The target is a bacterial ABM domain-containing protein.

Target sequence: MAVFAIFTYEVKPGRLNDFMAKLGEAASPKFNSEIMPQSVRLFRNTVPGPDTDSLILVIEYADMAAYGARTAFENQNSEWKQLFSSQPDSPEILRSVQLLTEFTP

Starting minibinder sequence: MSELRKKFERIMEKYPDNPNMVKAESLEAIIENGRTPDAFEDFLEVMDEAIERLGGEKAKDGKEFFEQRFNVRYVREWIRRARQ

In silico complex, binder last:
């Protein structure tokens, strides 16, 4: 059963290119692991609503085991964690994190 | 101790050095057994223990990573409201 991790970011004024560069570095081969997400997609709201100006990063995993294995790699990689550490000069603010699975009653 | 709490304990024993796998399998068990306030309270206790077992700097780093990827404050507030 696919698992979706949803990260909602607010990007500071004038800092979009810096945030995109950070996402680009995160996608570099040096951060590859044995288990990789099935997709990584970036969205923003087309219709205004809560968090209209936010960027929404959606990461899809094949199942919970893949989610656990990939996030374990990230947790054990200090360079990865430093890249996403929250600093005063970070271009983004992480507003929310969700973990979703399909609801099939 | 509930059967679900016993399952979290077995998962923690299965992965003594990998809180991320404990998180993943425990959340899968919650999906299968029900998303209740008691389940999430037990989950948070087990995750805290799994991270603390790493010791020292690894426990500190693991707690920061867990809290970055899991809104503990929101979940605790949800538990509190659900029990009113």
């Amino acid at each position: 059963m696919a698992v979706f991790a949803i990260f909602t970011y607010e990007v500071k004024p004038g800092r979009l290119n810096d945030f995109m560069a950070k996402l680009g570095e995160a996608a570099s081969p040096k951060f590859n692991s044995e288990i990789m997400p099935q997709s990584v997609r970036l969205f923003r709201n087309t219709v205004p609503g809560p968090d209209t100006d936010s960027l929404i990063l959606v990461i899809e995993y094949a199942d919970m085991a893949a989610y656990g294995a990939r996030t374990a790699f990230e947790n054990q990689n200090s360079e990865w964690k430093q890249l996403f550490s929250s600093q005063p000069d970070s271009p983004e603010i992480l507003r929310s994190v969700q973990l979703l699975t399909e609801f099939t009653p | 101790m509930s059967e679900l709490r016993k399952k979290f304990e077995r998962i923690m024993e299965k992965y003594p050095d990998n809180p991320n796998m404990v998180k993943a399998e425990s959340l899968e068990a919650i999906i299968e057994n029900g998303r209740t306030p008691d389940a999430f309270e037990d989950f948070l206790e087990v995750m805290d223990e799994a991270i603390e077992r790493l010791g020292g700097e690894k426990a500190k780093d693991g707690k920061e990573f867990f809290e970055q990827r899991f809104n503990v404050r929101y979940v605790r507030e949800w538990i509190r409201r659900a029990r009113q």

All structures and binding outcomes described here are computer predictions, not measurements.

## Position 61

What does D61V do to the starting design, where the binder's Asp61 in helix 4 only grazes the target's Asn75 and Lys81?

It ranks worse and is dropped. Val61 grazes the same residues, but the binder's Asn20 stops packing against Asn75. Losing a negative charge near Lys81 may contribute.

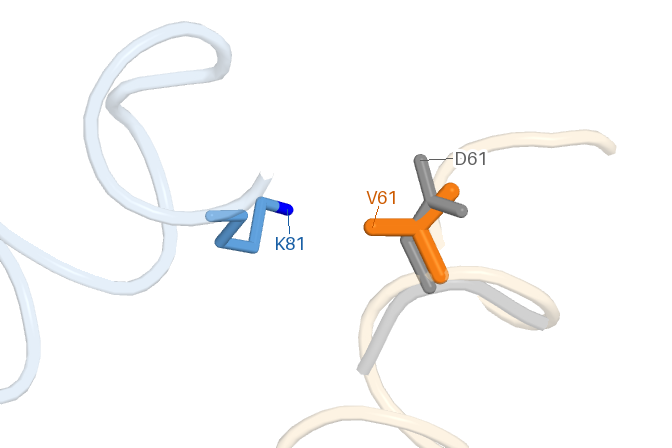
D61V near the target's Lys81, with the old side chain gray, the new one orange and the target blue. Dashes in these pictures mark polar contacts in a single prediction; some don't hold up in repeat predictions, and the text doesn't count them.

## Position 74

The binder's Tyr74, in helix 5, makes no lasting contact with the target. How does Y74R fare?

The calculation favors it, and this design becomes the current lead. Arg74 makes no lasting contact either, so the contacts do not explain the gain.

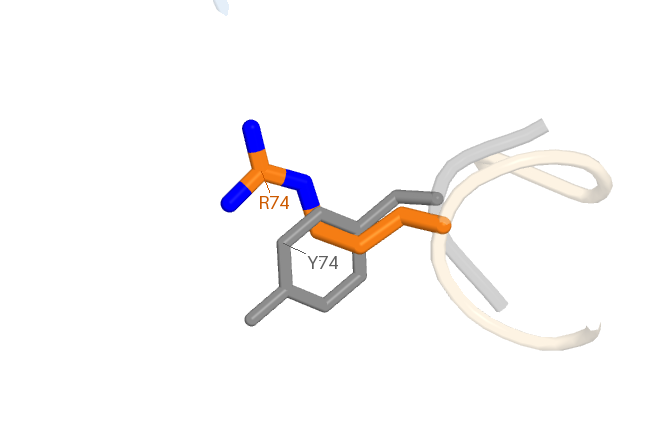
Y74R, with no target residue close enough to draw.

## Position 65

What follows from F65P, which replaces a helix 4 ring resting against the target's Thr71, Glu74, Asn75 and Lys81?

Predicted binding is far weaker than for the current lead, and the binder cannot be placed with confidence. Proline removes a broad packing surface and, lacking a backbone NH, probably disturbs the helix too.

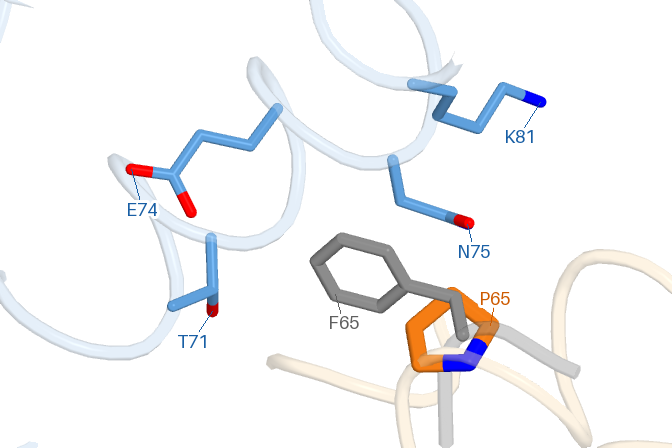
F65P with the target's Thr71, Glu74, Asn75 and Lys81.

## Position 21

Met21, in the binder's helix 2, lies against the target's Gly68. What happens with M21Y?

The design ranks far worse. Tyr21 reaches the target's Ala69 and Ala72 as well as Gly68, and the binder's Asn18 gains a hydrogen bond to the target's Gln76. Despite the added contacts, a rigid ring may fit this helical surface less well than flexible methionine.

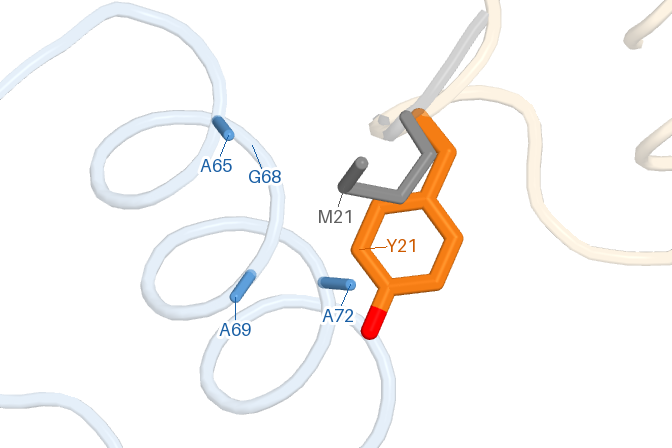
M21Y with the target's Ala65, Gly68, Ala69 and Ala72.

## Position 28

Does it matter if E28D shortens the helix 2 glutamate that leans on the target's Met64?

Predicted binding is about the same, so the current lead keeps Glu28. Asp28 still meets Met64, now joined by the binder's Leu27. Either acidic side chain seems to fit.

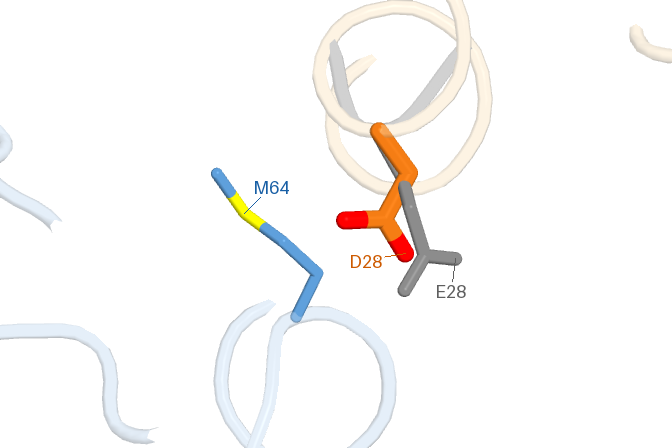
E28D beside the target's Met64.

## Position 73

What comes of R73E, a charge reversal at a helix 5 position with no persistent target contact?

It is predicted to stabilize the complex and joins Y74R in the current lead. Glu73 also stays off the target. A better charge balance beside the binder's Arg74 is possible, but the contacts offer no explanation.

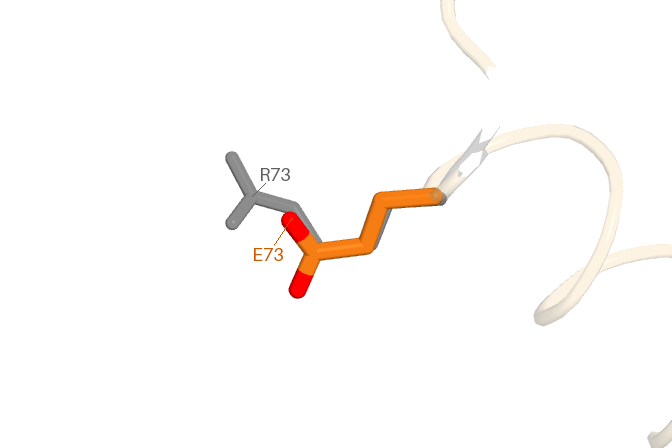
R73E, with no target residue within drawing distance.

## Position 24

The binder's Ala24, in helix 2, touches the target's Met64. How does A24L compare?

The calculation strongly disfavors it and finds no reliable bound arrangement. Alanine probably lets helix 2 lie close to the target, leaving too little room for leucine.

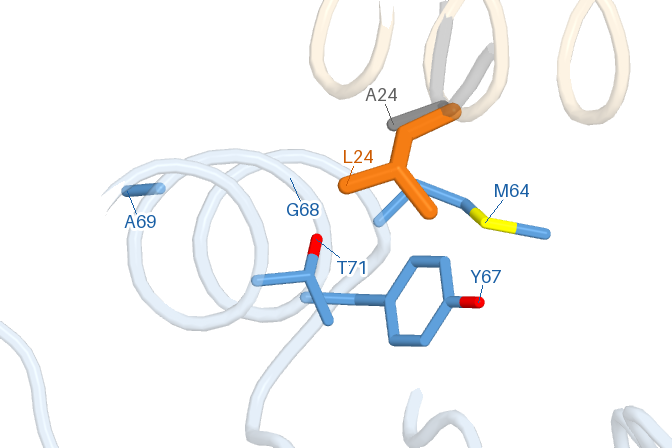
A24L laid onto the earlier design's pose, with the target's Met64, Tyr67, Gly68, Ala69 and Thr71.

## Positions 24 and 31

What if A24F is paired with I31V, changing the helix 2 residues that meet the target's Met64 and Thr101, respectively?

The pair ranks far worse, and the binder's placement becomes uncertain. Crowding at position 24 would agree with the leucine trial, although a shorter side chain at 31 could also contribute.

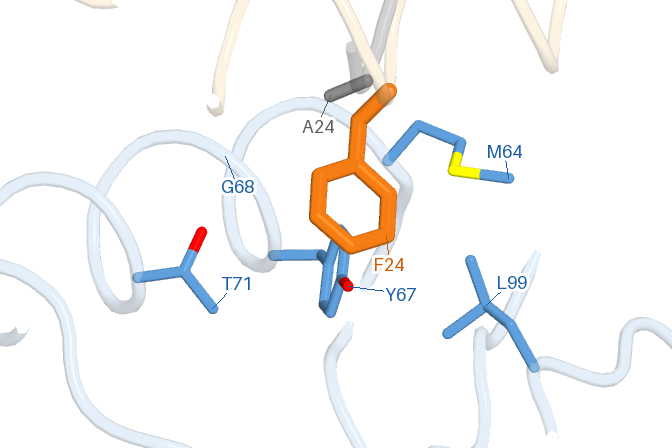
A24F laid onto the earlier design's pose, with the target's Met64, Tyr67, Gly68, Thr71 and Leu99.

## Arginine at position 20

Asn20, in the binder's helix 2, sits against the target's Thr71, Ala72 and Asn75 and hydrogen-bonds to Asn75. What does N20R do?

It is predicted to destabilize the complex greatly. No dependable binding geometry emerges, perhaps because long, charged arginine cannot settle where a compact, neutral amide fits.

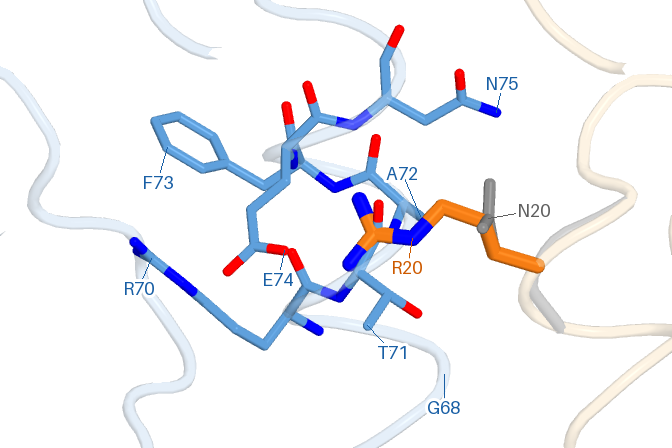
N20R laid onto the earlier design's pose, with target residues including Thr71, Ala72 and Asn75.

## Tyrosine at position 20

And N20Y, which replaces the same asparagine and its hydrogen-bonding amide with an aromatic residue?

Predicted binding is much weaker. Tyr20 keeps the packing partners and a hydrogen bond to the target's Asn75, while the binder's Met21 gains contact with the target's Ala65. The contacts do not explain the loss, though bulk may play a part.

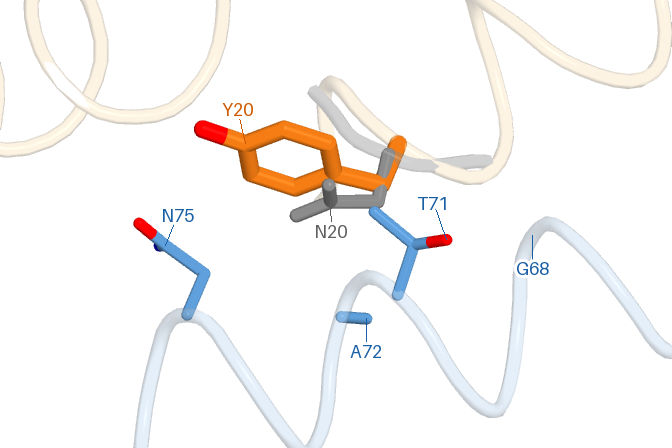
N20Y with the target's Gly68, Thr71, Ala72 and Asn75.

## Alanine at position 20

How does the design respond when N20A trims that neighbor of the target's Thr71, Ala72 and Asn75 to a methyl group?

It ranks worse, though less severely than with the larger residues. Ala20 keeps Thr71 and Ala72 but loses Asn75. Packing also disappears between binder Lys23 and target Tyr67, and between binder Arg69 and target Phe7. Asparagine appears to offer polar reach without excess bulk.

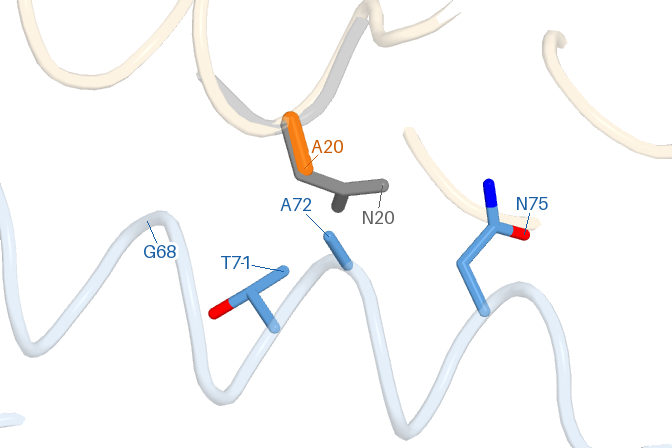
N20A with the target's Gly68, Thr71, Ala72 and Asn75.

## Positions 18 and 61

The binder's loop residue Asn18 brushes the target's Ala72, and its Asp61 brushes the target's Asn75 and Lys81. What do N18M and D61Q do together?

They are computed to be highly unfavorable, and the bound structure is uncertain. As with D61V, a negative charge near Lys81 is lost, but this trial cannot separate that from the effect of Met18.

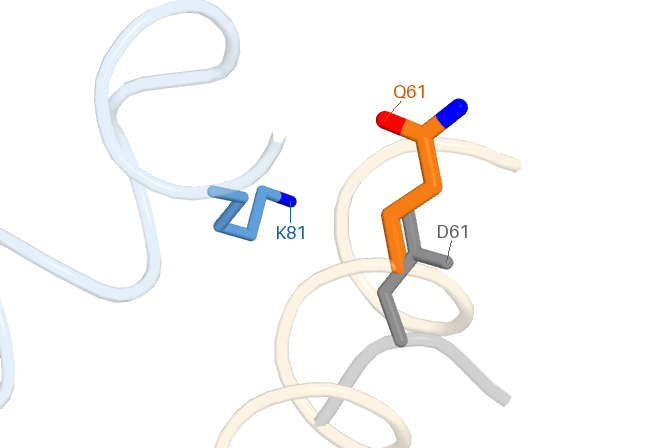
D61Q near the target's Lys81.

## Asparagine at position 65

What is the effect of F65N, which swaps the binder's ring against the target's Thr71, Glu74, Asn75 and Lys81 for a small amide?

The design ranks far worse, with no trustworthy placement on the target. Since proline fares similarly, the ring itself probably matters, covering the carbon-rich parts of these polar side chains.

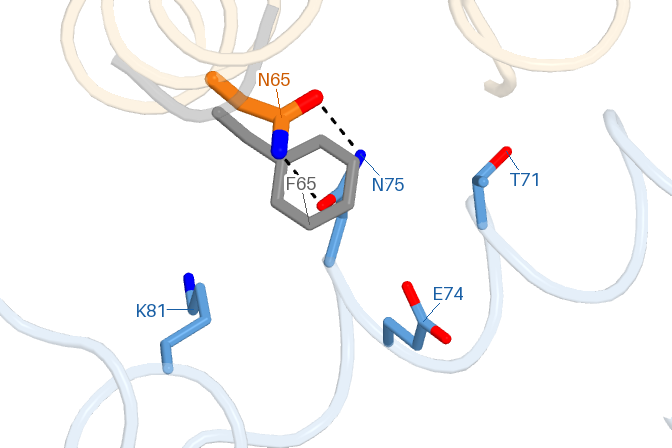
F65N with the target's Thr71, Glu74, Asn75 and Lys81.

## Positions 12 and 62

The binder's Met12, in helix 1, has no regular target contact, while its Gly62, in helix 4, just skims the target's Asn75. How do M12K and G62N fare?

Predicted binding is stronger, and both changes enter the current lead. Asn62 hydrogen-bonds to Asn75, Lys12 stays off the target, and the binder's Ala24 no longer rests on the target's Met64. The new hydrogen bond is a plausible cause, but neither change is tested alone.

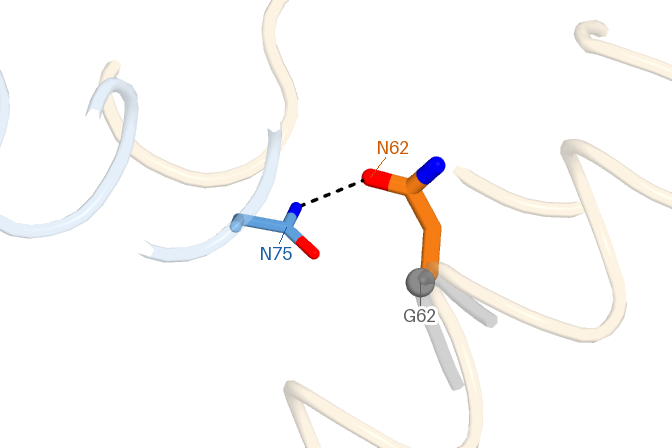
G62N beside the target's Asn75.

## Positions 68 and 69

In the current lead's helix 4, Gln68 lightly touches the target's Phe84, Leu94 and Val97, while Arg69 lies against the target's Phe7 and forms a salt bridge with its Glu74. What about Q68M with R69K?

The calculation disfavors the pair. Met68 adds only a glancing contact with Phe7, and Lys69 keeps both the packing and the salt bridge. Lysine may imitate arginine's flat, hydrogen-bonding tip imperfectly, but either change could be responsible.

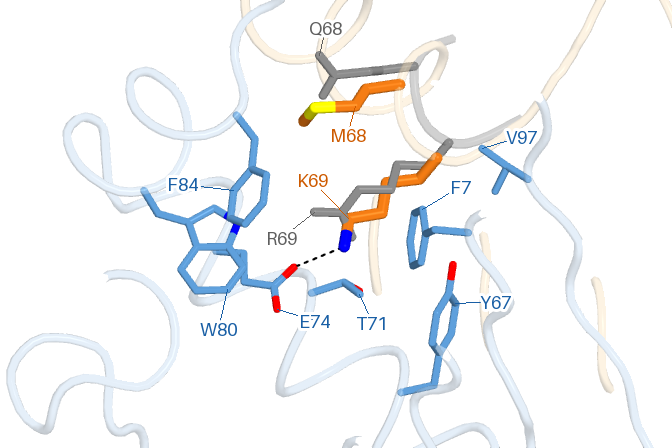
R69K and Q68M with target residues including Phe7, Glu74, Phe84 and Val97.

## Positions 28 and 61

What results when E28Y replaces the binder's glutamate against the target's Met64, and D61E lengthens the aspartate grazing the target's Asn75 and Lys81?

The pair is predicted to destabilize the complex greatly, leaving the binder's position unresolved. Since aspartate is tolerated at 28, tyrosine's bulk or lack of charge may be the problem, though Glu61 cannot be ruled out.

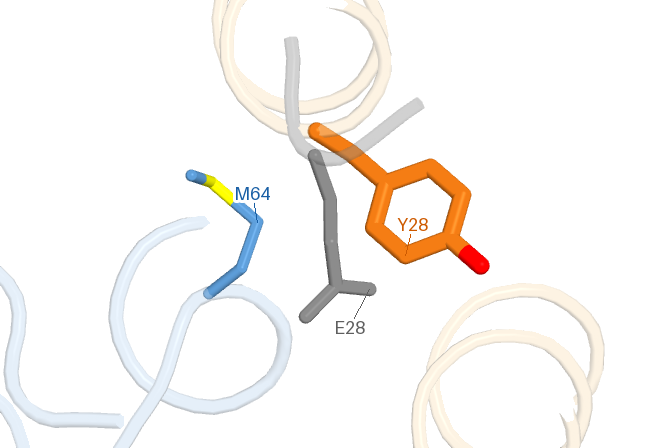
E28Y beside the target's Met64.

## The resulting design

Which design ranks best overall?

It carries M12K, G62N, R73E and Y74R, ranks far better than the start, and has a confidently predicted interface.

Final sequence: MSELRKKFERIKEKYPDNPNMVKAESLEAIIENGRTPDAFEDFLEVMDEAIERLGGEKAKDNKEFFEQRFNVERVREWIRRARQ

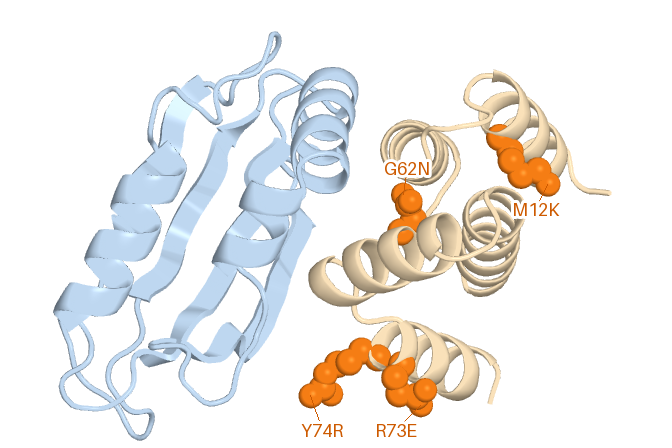
The whole final complex, with the target pale blue, the binder pale orange and side chains that differ from the start as orange spheres.

What does this target want from a binder?

The predictions favor an interface carried by binder helices 2 and 4. On helix 2, they favor a compact amide at 20 against the target's Thr71, Ala72 and Asn75, flexible methionine at 21 over Gly68, small alanine at 24, and either acidic residue at 28 beside Met64. The binder's Lys23 and Ile31 meet the target's Tyr67 and Thr101, though neither is varied alone.

On helix 4, they favor phenylalanine at 65. The best design also has Asn62 hydrogen-bonded to the target's Asn75, a bond Asn20 no longer makes, and Arg69 against the target's Phe7 and Glu74, although the evidence for both comes from paired changes. Away from the interface, the binder's Glu73 and Arg74 are favored for reasons the contacts leave open.

The predictions argue against added bulk at binder positions 20, 21 and 24, trimming Asn20, losing the Phe65 ring and, less certainly, replacing Asp61. Extra contacts alone do not ensure stronger predicted binding.